# Side-chain swaps in a minibinder against a PaaI family thioesterase

The target was a PaaI family thioesterase from Novosphingobium. Its site was a face of beta strands and adjoining loops, approached mainly by helices 2 and 3 of an 89-residue minibinder.

Target sequence: METLKLDSPQGAGWRRINETPAGYGRTMPPIFARKTDAGAECWVVPDESSSNYQGLVHGAFLASLGEQVLYLPLALHERMGVGGGTLTVDFAMQYLAGAALGVPLVGEVECIRETGRLAFIRGTLRQDGEAVMGFTATLRKLKSRTPPGTVSENG

Starting binder: SERERLRKELRAKAEEVFSRAKALVEAQGGLSKASFEVMFALIFAESVIENLDSEKLDGDEEDLEEYIEMMDYLREKLDKAEAEEARRR

Predicted starting complex, target first:
Amino acid sequence: METLKLDSPQGAGWRRINETPAGYGRTMPPIFARKTDAGAECWVVPDESSSNYQGLVHGAFLASLGEQVLYLPLALHERMGVGGGTLTVDFAMQYLAGAALGVPLVGEVECIRETGRLAFIRGTLRQDGEAVMGFTATLRKLKSRTPPGTVSENG
Amino acid sequence: SERERLRKELRAKAEEVFSRAKALVEAQGGLSKASFEVMFALIFAESVIENLDSEKLDGDEEDLEEYIEMMDYLREKLDKAEAEEARRR
């Protein structure tokens, strides 16, 4: 347990993303995110509540973290509508290595291409520079910031 | 039908992307050591293939065209990655 000593990331621009009064993410340790030129970065230190029976970070925790940060490249670049302007069409991940408790887990997420209706997301979760999970997602962009009855922007 | 044609085209391109990315992953020492570009291509292409097989990728022609556009983008990224790998040898 000698590694549980960091409560927040170093540097400017970080905001906690899971402090709202509702939602699944409140059951997780503090998750911080910030904007990058390519998209978004996230940071969390997994604790005992995230552990599997082997004393490593549970695979379900990694999947949940990946799924929760999918929208950040769009949101932090002001490309999402009020109330979360995307729907997740598909989320796929690959577990790459075990992750340790008490060590910062850093995610890098970007939207690598937007099309008329879709946004394609990619990301990794890393500890100490080694990838522990890679993931992709397809998001459908919602146009609902405009009142109902507005002409569609899809074409 | 045009939808069936687009699904076949998407499947073929995804299989090409998967195969090429897998070869690069092996050359780079495994998935956890693969470059971000290559790892993403592998994961995404595999997901698309699985979703086509399971009918989870149920989009209309416009969705399929957008997925194909993404595959063409990945093919260009793999062209660059393969060229970079060849220069390292």
């Amino acid at each position: 347990m000698e590694t549980l000593k960091l409560d927040s990331p170093q540097g400017a621009g970080w905001r906690r993303i899971n402090e709202t009064p509702a939602g699944y993410g409140r059951t997780m340790p503090p998750i911080f995110a910030r904007k990058t030129d390519a998209g978004a970065e996230c940071w969390v230190v997994p604790d005992e509540s995230s552990s599997n029976y082997q004393g490593l970070v549970h695979g379900a925790f990694l999947a949940s973290l990946g799924e929760q940060v999918l929208y950040l490249p769009l949101a932090l670049h002001e490309r999402m509508g009020v109330g979360g302007g995307t729907l997740t069409v598909d989320f796929a991940m690959q577990y790459l290595a075990g992750a340790a408790l008490g060590v910062p887990l850093v995610g890098e997420v970007e939207c690598i291409r937007e099309t008329g209706r879709l946004a394609f997301i990619r990301g990794t979760l890393r500890q100490d520079g080694e990838a522990v999970m890679g993931f992709t997602a397809t998001l459908r962009k919602l146009k609902s910031r405009t009142p109902p009855g507005t002409v569609s922007e899809n074409g | 039908s045009e939808r069936e044609r687009l699904r076949k085209e998407l499947r073929a391109k995804a299989e090409e992307v998967f195969s090429r990315a897998k070869a690069l992953v092996e050359a780079q020492g495994g998935l956890s050591k693969a470059s971000f570009e290559v790892m993403f291509a592998l994961i995404f292409a595999e997901s698309v293939i699985e979703n086509l097989d399971s009918e989870k990728l149920d989009g209309d022609e416009e969705d399929l065209e957008e997925y194909i556009e993404m595959m063409d983008y990945l093919r260009e990224k793999l062209d660059k990655a393969e060229a970079e790998e060849a220069r390292r040898r």

Target residues Ala92, Leu118, Phe120 and Thr136 formed an uncharged patch, flanked by Asp90 and several arginines. All structures and binding effects came from calculation rather than experiment. Each variant was built on and compared with the current lead, initially the starting binder.

## 1. E69D

The helix 3 swap E69D was predicted to be harmless. Glu69 had formed a salt bridge with target Arg113 and rested against Thr115. The shorter aspartate kept only the bridge, suggesting that the Thr115 contact mattered little. Without a gain, the swap was not retained.

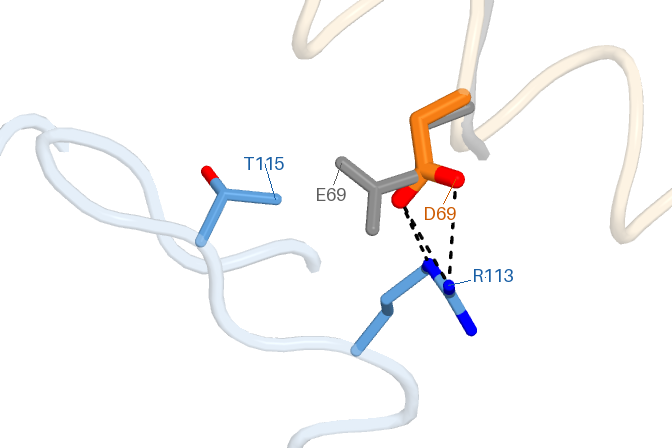
E69D beside target Arg113 and Thr115, with the old side chain gray, the new one orange and target residues blue. These views use one predicted model apiece and draw its polar contacts as dashes; the discussion ignores those that don't recur across predictions.

## 2. F44L and Y67S

Together, F44L and Y67S were strongly disfavored by the calculation. Phe44 in helix 2 had covered target Phe120 and Thr136, while Tyr67 in helix 3 met Leu118, Phe120 and Thr138. With both rings gone, the binder could not be placed reliably, perhaps because too little nonpolar surface remained.

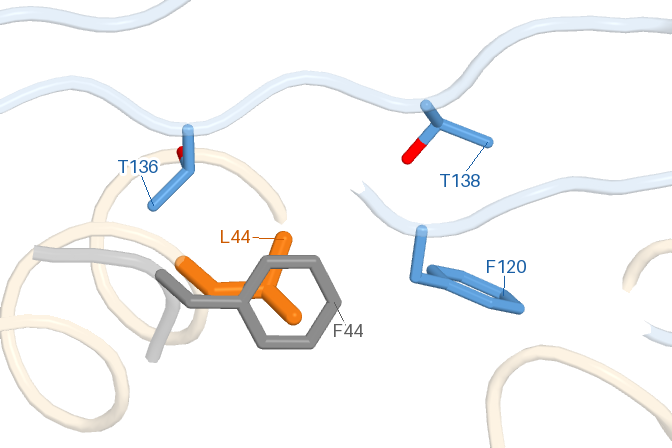
F44L near target Phe120, Thr136 and Thr138.

## 3. I43D

I43D, in helix 2, was predicted to be very harmful. Ile43 had nestled against target Ala92, Gln94, Gly134 and Thr136. The variant gave no dependable complex, plausibly because burying a carboxylate on this uncharged surface is costly.

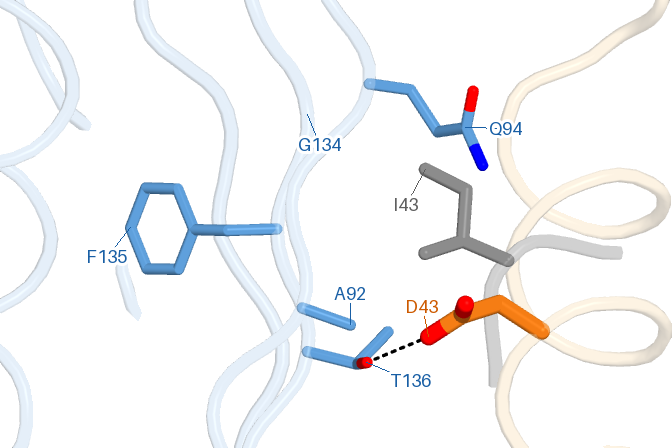
I43D among target Ala92, Gln94, Gly134 and Thr136.

## 4. E37F and M39Q

The helix 2 pair E37F and M39Q performed about as well as the current lead in silico. Phe37 gave up the salt bridge to target Arg122, and Gln39, like the methionine before it, only grazed Leu96. Binder Tyr73 also picked up target Ile112. The bridge appeared expendable in this combination, which was not kept.

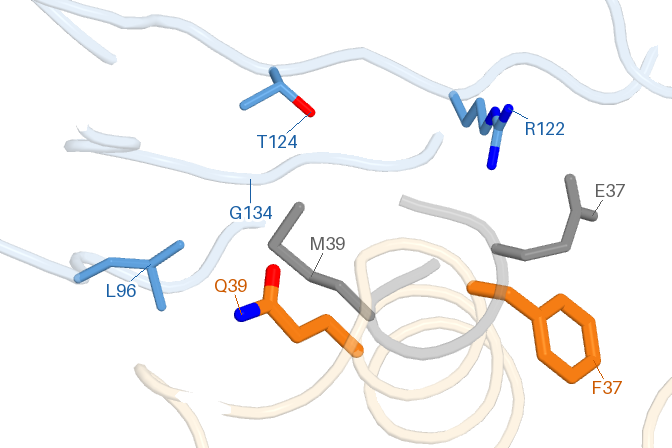
M39Q and E37F with target Leu96, Arg122, Thr124 and Gly134.

## 5. E66I

The calculation heavily disfavored E66I in helix 3. Glu66 had hydrogen-bonded to target Thr115 and the backbone of Gly116, Arg117 and Leu118. An isoleucine side chain cannot make such bonds, which may explain why no trustworthy binding mode emerged.

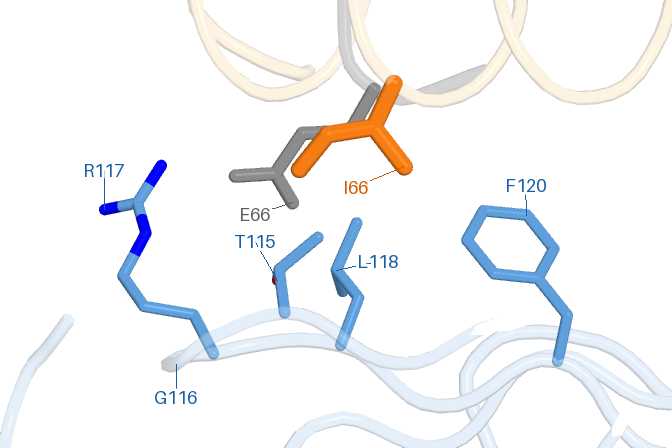
E66I beside target Thr115, Gly116, Arg117 and Leu118.

## 6. I43E

I43E underperformed severely in silico, leaving the binder's placement uncertain. Glutamate reaches farther than aspartate, but it presumably brought the same unwelcome charge to the surface around target Ala92 and Gly134 that isoleucine had covered.

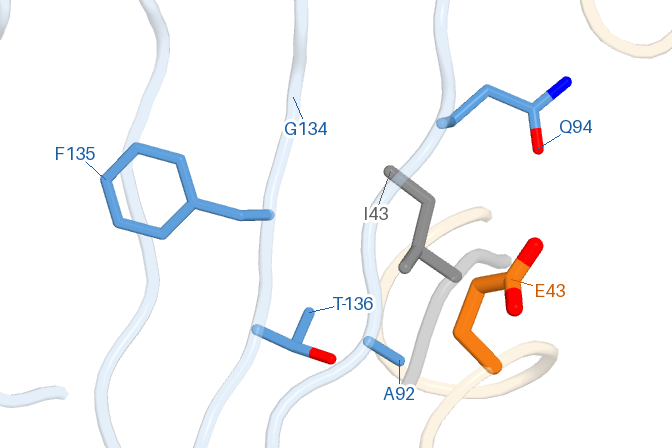
I43E among target Ala92, Gln94, Gly134 and Thr136.

## 7. F40I and F44L

Combining F40I and F44L in helix 2 was predicted to be highly harmful. Phe40 had lain against target Arg122 and Thr136, and Phe44 against Phe120 and Thr136. No reliable complex was obtained. Both replacements were hydrophobic, so ring size or shape probably mattered, although neither swap was tested alone.

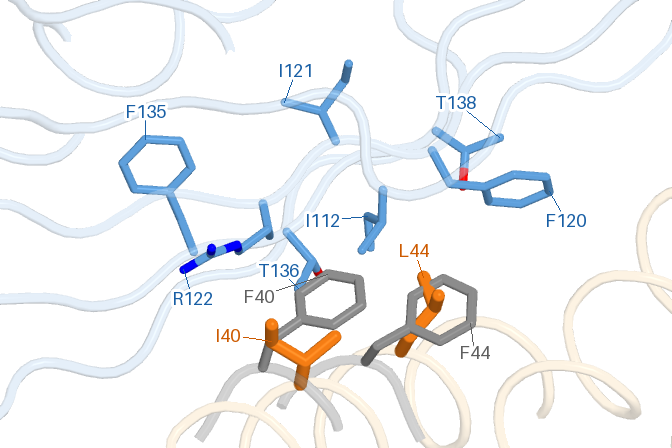
F40I and F44L facing target Phe120, Arg122 and Thr136.

## 8. D63S

D63S, in helix 3, was disfavored by the calculation. Asp63 had formed salt bridges with target Arg117 and Arg140, whereas serine merely brushed them and Leu118. A neutral hydroxyl was apparently a poor substitute for a negative charge between arginines.

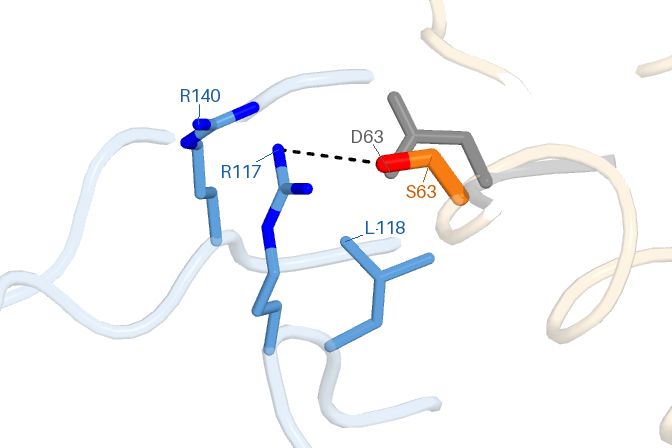
D63S with target Arg117, Leu118 and Arg140.

## 9. M70G

M70G underperformed by a wide margin in silico. Met70 had fitted against target Ile112, Arg113 and Phe120, and the variant had no well-defined placement. Glycine removes that side-chain packing and may also have loosened helix 3.

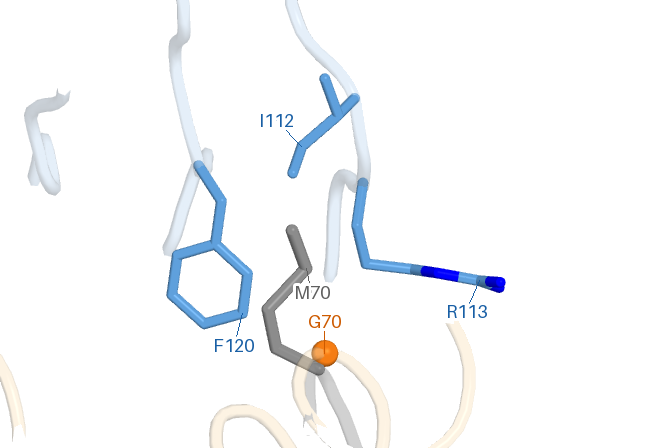
M70G near target Ile112, Arg113 and Phe120.

## 10. M39F

M39F was predicted to be harmful. Met39 had made only glancing contact with target Leu96, Thr124 and Gly134, and the new complex was too uncertain to explain the result. A rigid ring may fit poorly where flexible methionine and glutamine were accommodated.

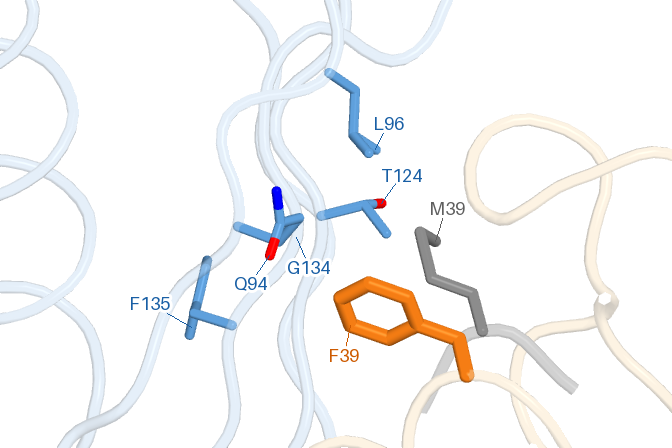
M39F near target Leu96, Thr124 and Gly134.

## 11. E66M

The calculation disfavored E66M and could not position the binder with confidence. Methionine resembles glutamate in length and flexibility, so the likely deficit was the carboxylate that had bonded to target Thr115 and the neighboring backbone.

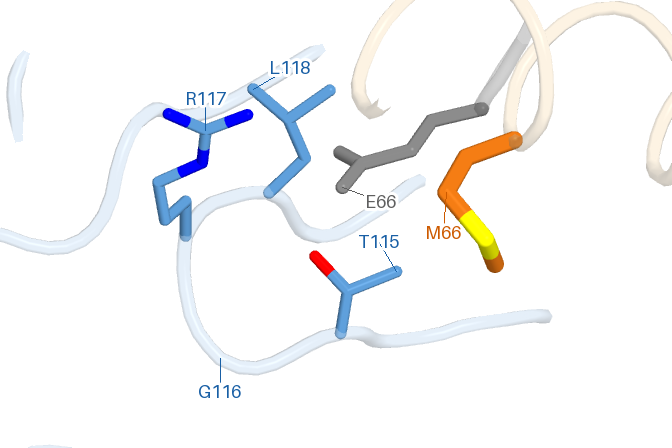
E66M beside target Thr115, Gly116, Arg117 and Leu118.

## 12. Y67I

Y67I was predicted to be harmless. Tyrosine's packing against target Leu118, Phe120 and Thr138 dwindled to light contact with the first two, so this ring seemed dispensable. The starting binder remained the current lead.

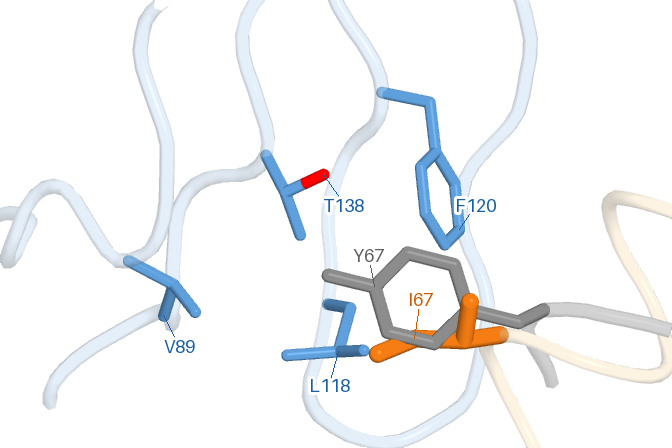
Y67I with target Val89, Leu118, Phe120 and Thr138.

## 13. L31I and Y73M

The variant with L31I and Y73M outperformed in silico and became the current lead. In a binder loop, Ile31 kept target Gln94 but lost Leu96. In helix 3, Met73 exchanged packing against target Arg113 for a faint touch on Ile112.

Binder Ile43 also traded target Gln94 for Met93 and Phe135, and binder Glu66 lost its bond to the Arg117 backbone. These shifts did not clearly explain the gain, and neither swap could be credited alone.

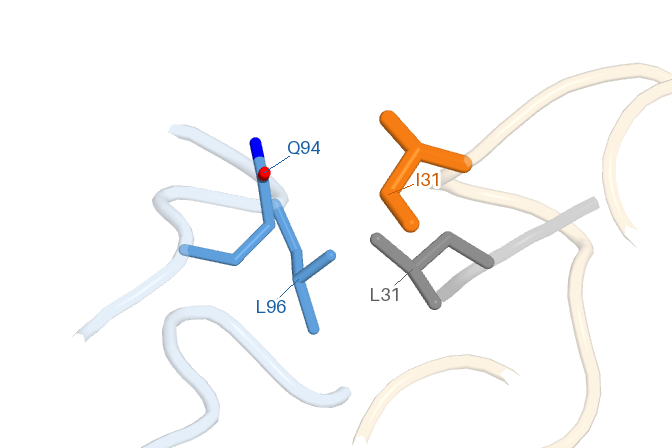
L31I beside target Gln94 and Leu96.

## 14. E66D

E66D was favored by the calculation and carried forward. Aspartate preserved the hydrogen bond to target Thr115 while its packing moved from Leu118 to Phe120. Given the isoleucine and methionine results, this position seemed to need a hydrogen-bond acceptor, with the shorter acid perhaps fitting more easily.

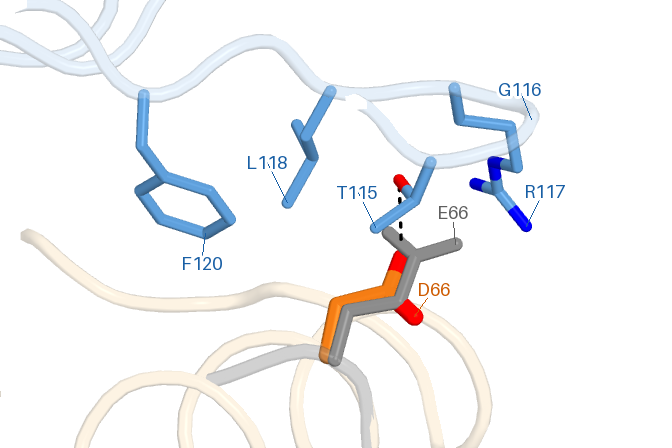
E66D with target Thr115, Leu118 and Phe120.

## 15. F40Y and E69D

F40Y with E69D was predicted to be very harmful. Tyr40 added hydrogen bonds to target Thr124 and the Gly123 backbone but lost packing against Thr124. Asp69 kept the salt bridge to target Arg113 without glutamate's packing, and binder Ile43 shifted from target Phe135 to Ala92 and Gln94.

Because E69D had been neutral earlier, the cost of burying the tyrosine hydroxyl was a possible cause, although that comparison involved a different lead.

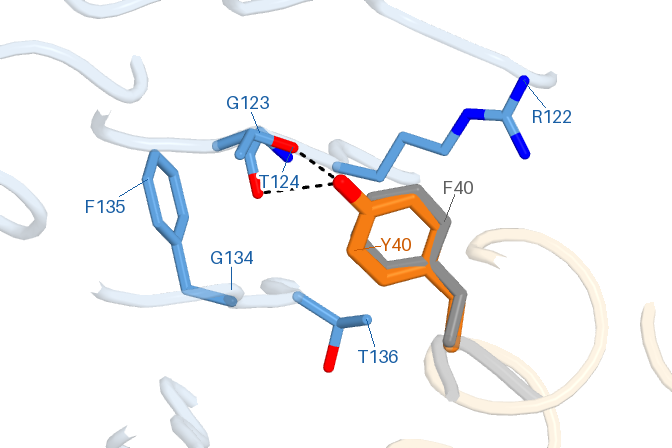
F40Y near target Arg122, Gly123, Thr124 and Thr136.

## 16. M73F

M73F underperformed in silico. In the current lead, Met73 sat against target Ile112. Phenylalanine leaned on Arg113 instead, as the original tyrosine had, and binder Asp66 lost contact with target Phe120. A flexible chain may suit this spot better than a ring.

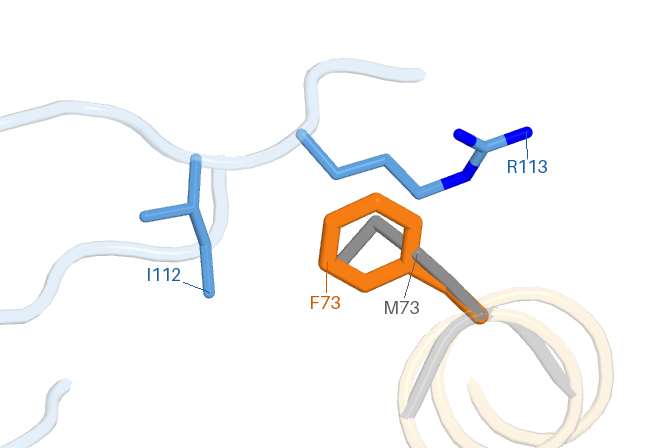
M73F near target Ile112 and Arg113, with the old binder overlaid on the new pose.

## 17. F36D

F36D, in helix 2, was predicted to be helpful and was kept. Phe36 had rested on target Thr124, Arg126 and Ala131, whereas aspartate formed a salt bridge with Arg126. Binder Ile31 gained target Leu96, and binder Ile43 exchanged Phe135 for Ala92 and Gln94. Charge pairing probably suited this arginine better than aromatic packing.

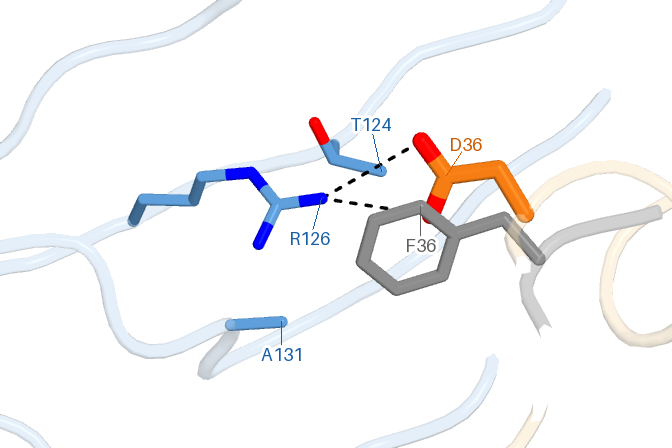
F36D with target Thr124, Arg126 and Ala131.

## 18. E37R and E62A

The calculation strongly disfavored E37R with E62A. Salt bridges from helix 2 to target Arg122 and from helix 3 to Arg117 both disappeared, and binder Phe40 lost target Thr124. Variant 4 had tolerated losing the Arg122 bridge, so repulsion from Arg37, removal of Glu62, or both may have been responsible.

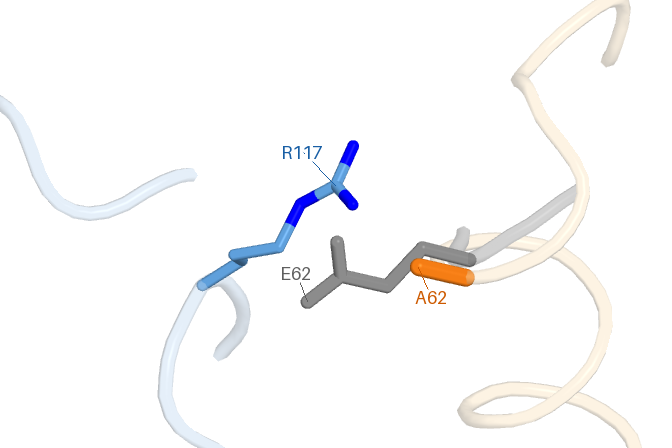
E62A beside target Arg117.

## Final design and the target's preferences

The best design was variant 17, carrying L31I, F36D, E66D and Y73M. It far outperformed the starting binder in silico, and its interface was predicted with confidence.

Final binder: SERERLRKELRAKAEEVFSRAKALVEAQGGISKASDEVMFALIFAESVIENLDSEKLDGDEEDLEDYIEMMDMLREKLDKAEAEEARRR

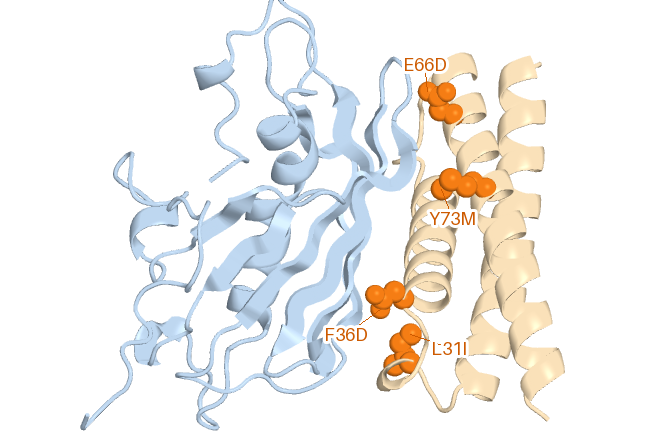
The final complex, with the target pale blue, the binder pale orange and side chains that differ from the start as orange spheres.

The predictions favored a nonpolar center made of binder Phe40, Ile43, Phe44 and Met70, covering the target strands around Ala92, Phe120 and Thr136. Around it they favored acids: binder Asp63 between target Arg117 and Arg140, Asp36 against Arg126, and Asp66 bonded to Thr115. Binder Glu37, Asp60, Glu62 and Glu69 supplied further salt bridges. Ile31 and Met73 were favored as a pair, while positions 67 and 69 tolerated isoleucine and aspartate, respectively.

In the binder, the predictions argued against acids at 43, nonpolar residues at 66, serine at 63, glycine at 70 and phenylalanine at 39 or 73. Paired swaps also cautioned against shrinking two central rings at once, placing tyrosine at 40, or reversing the charge at 37 while removing it at 62.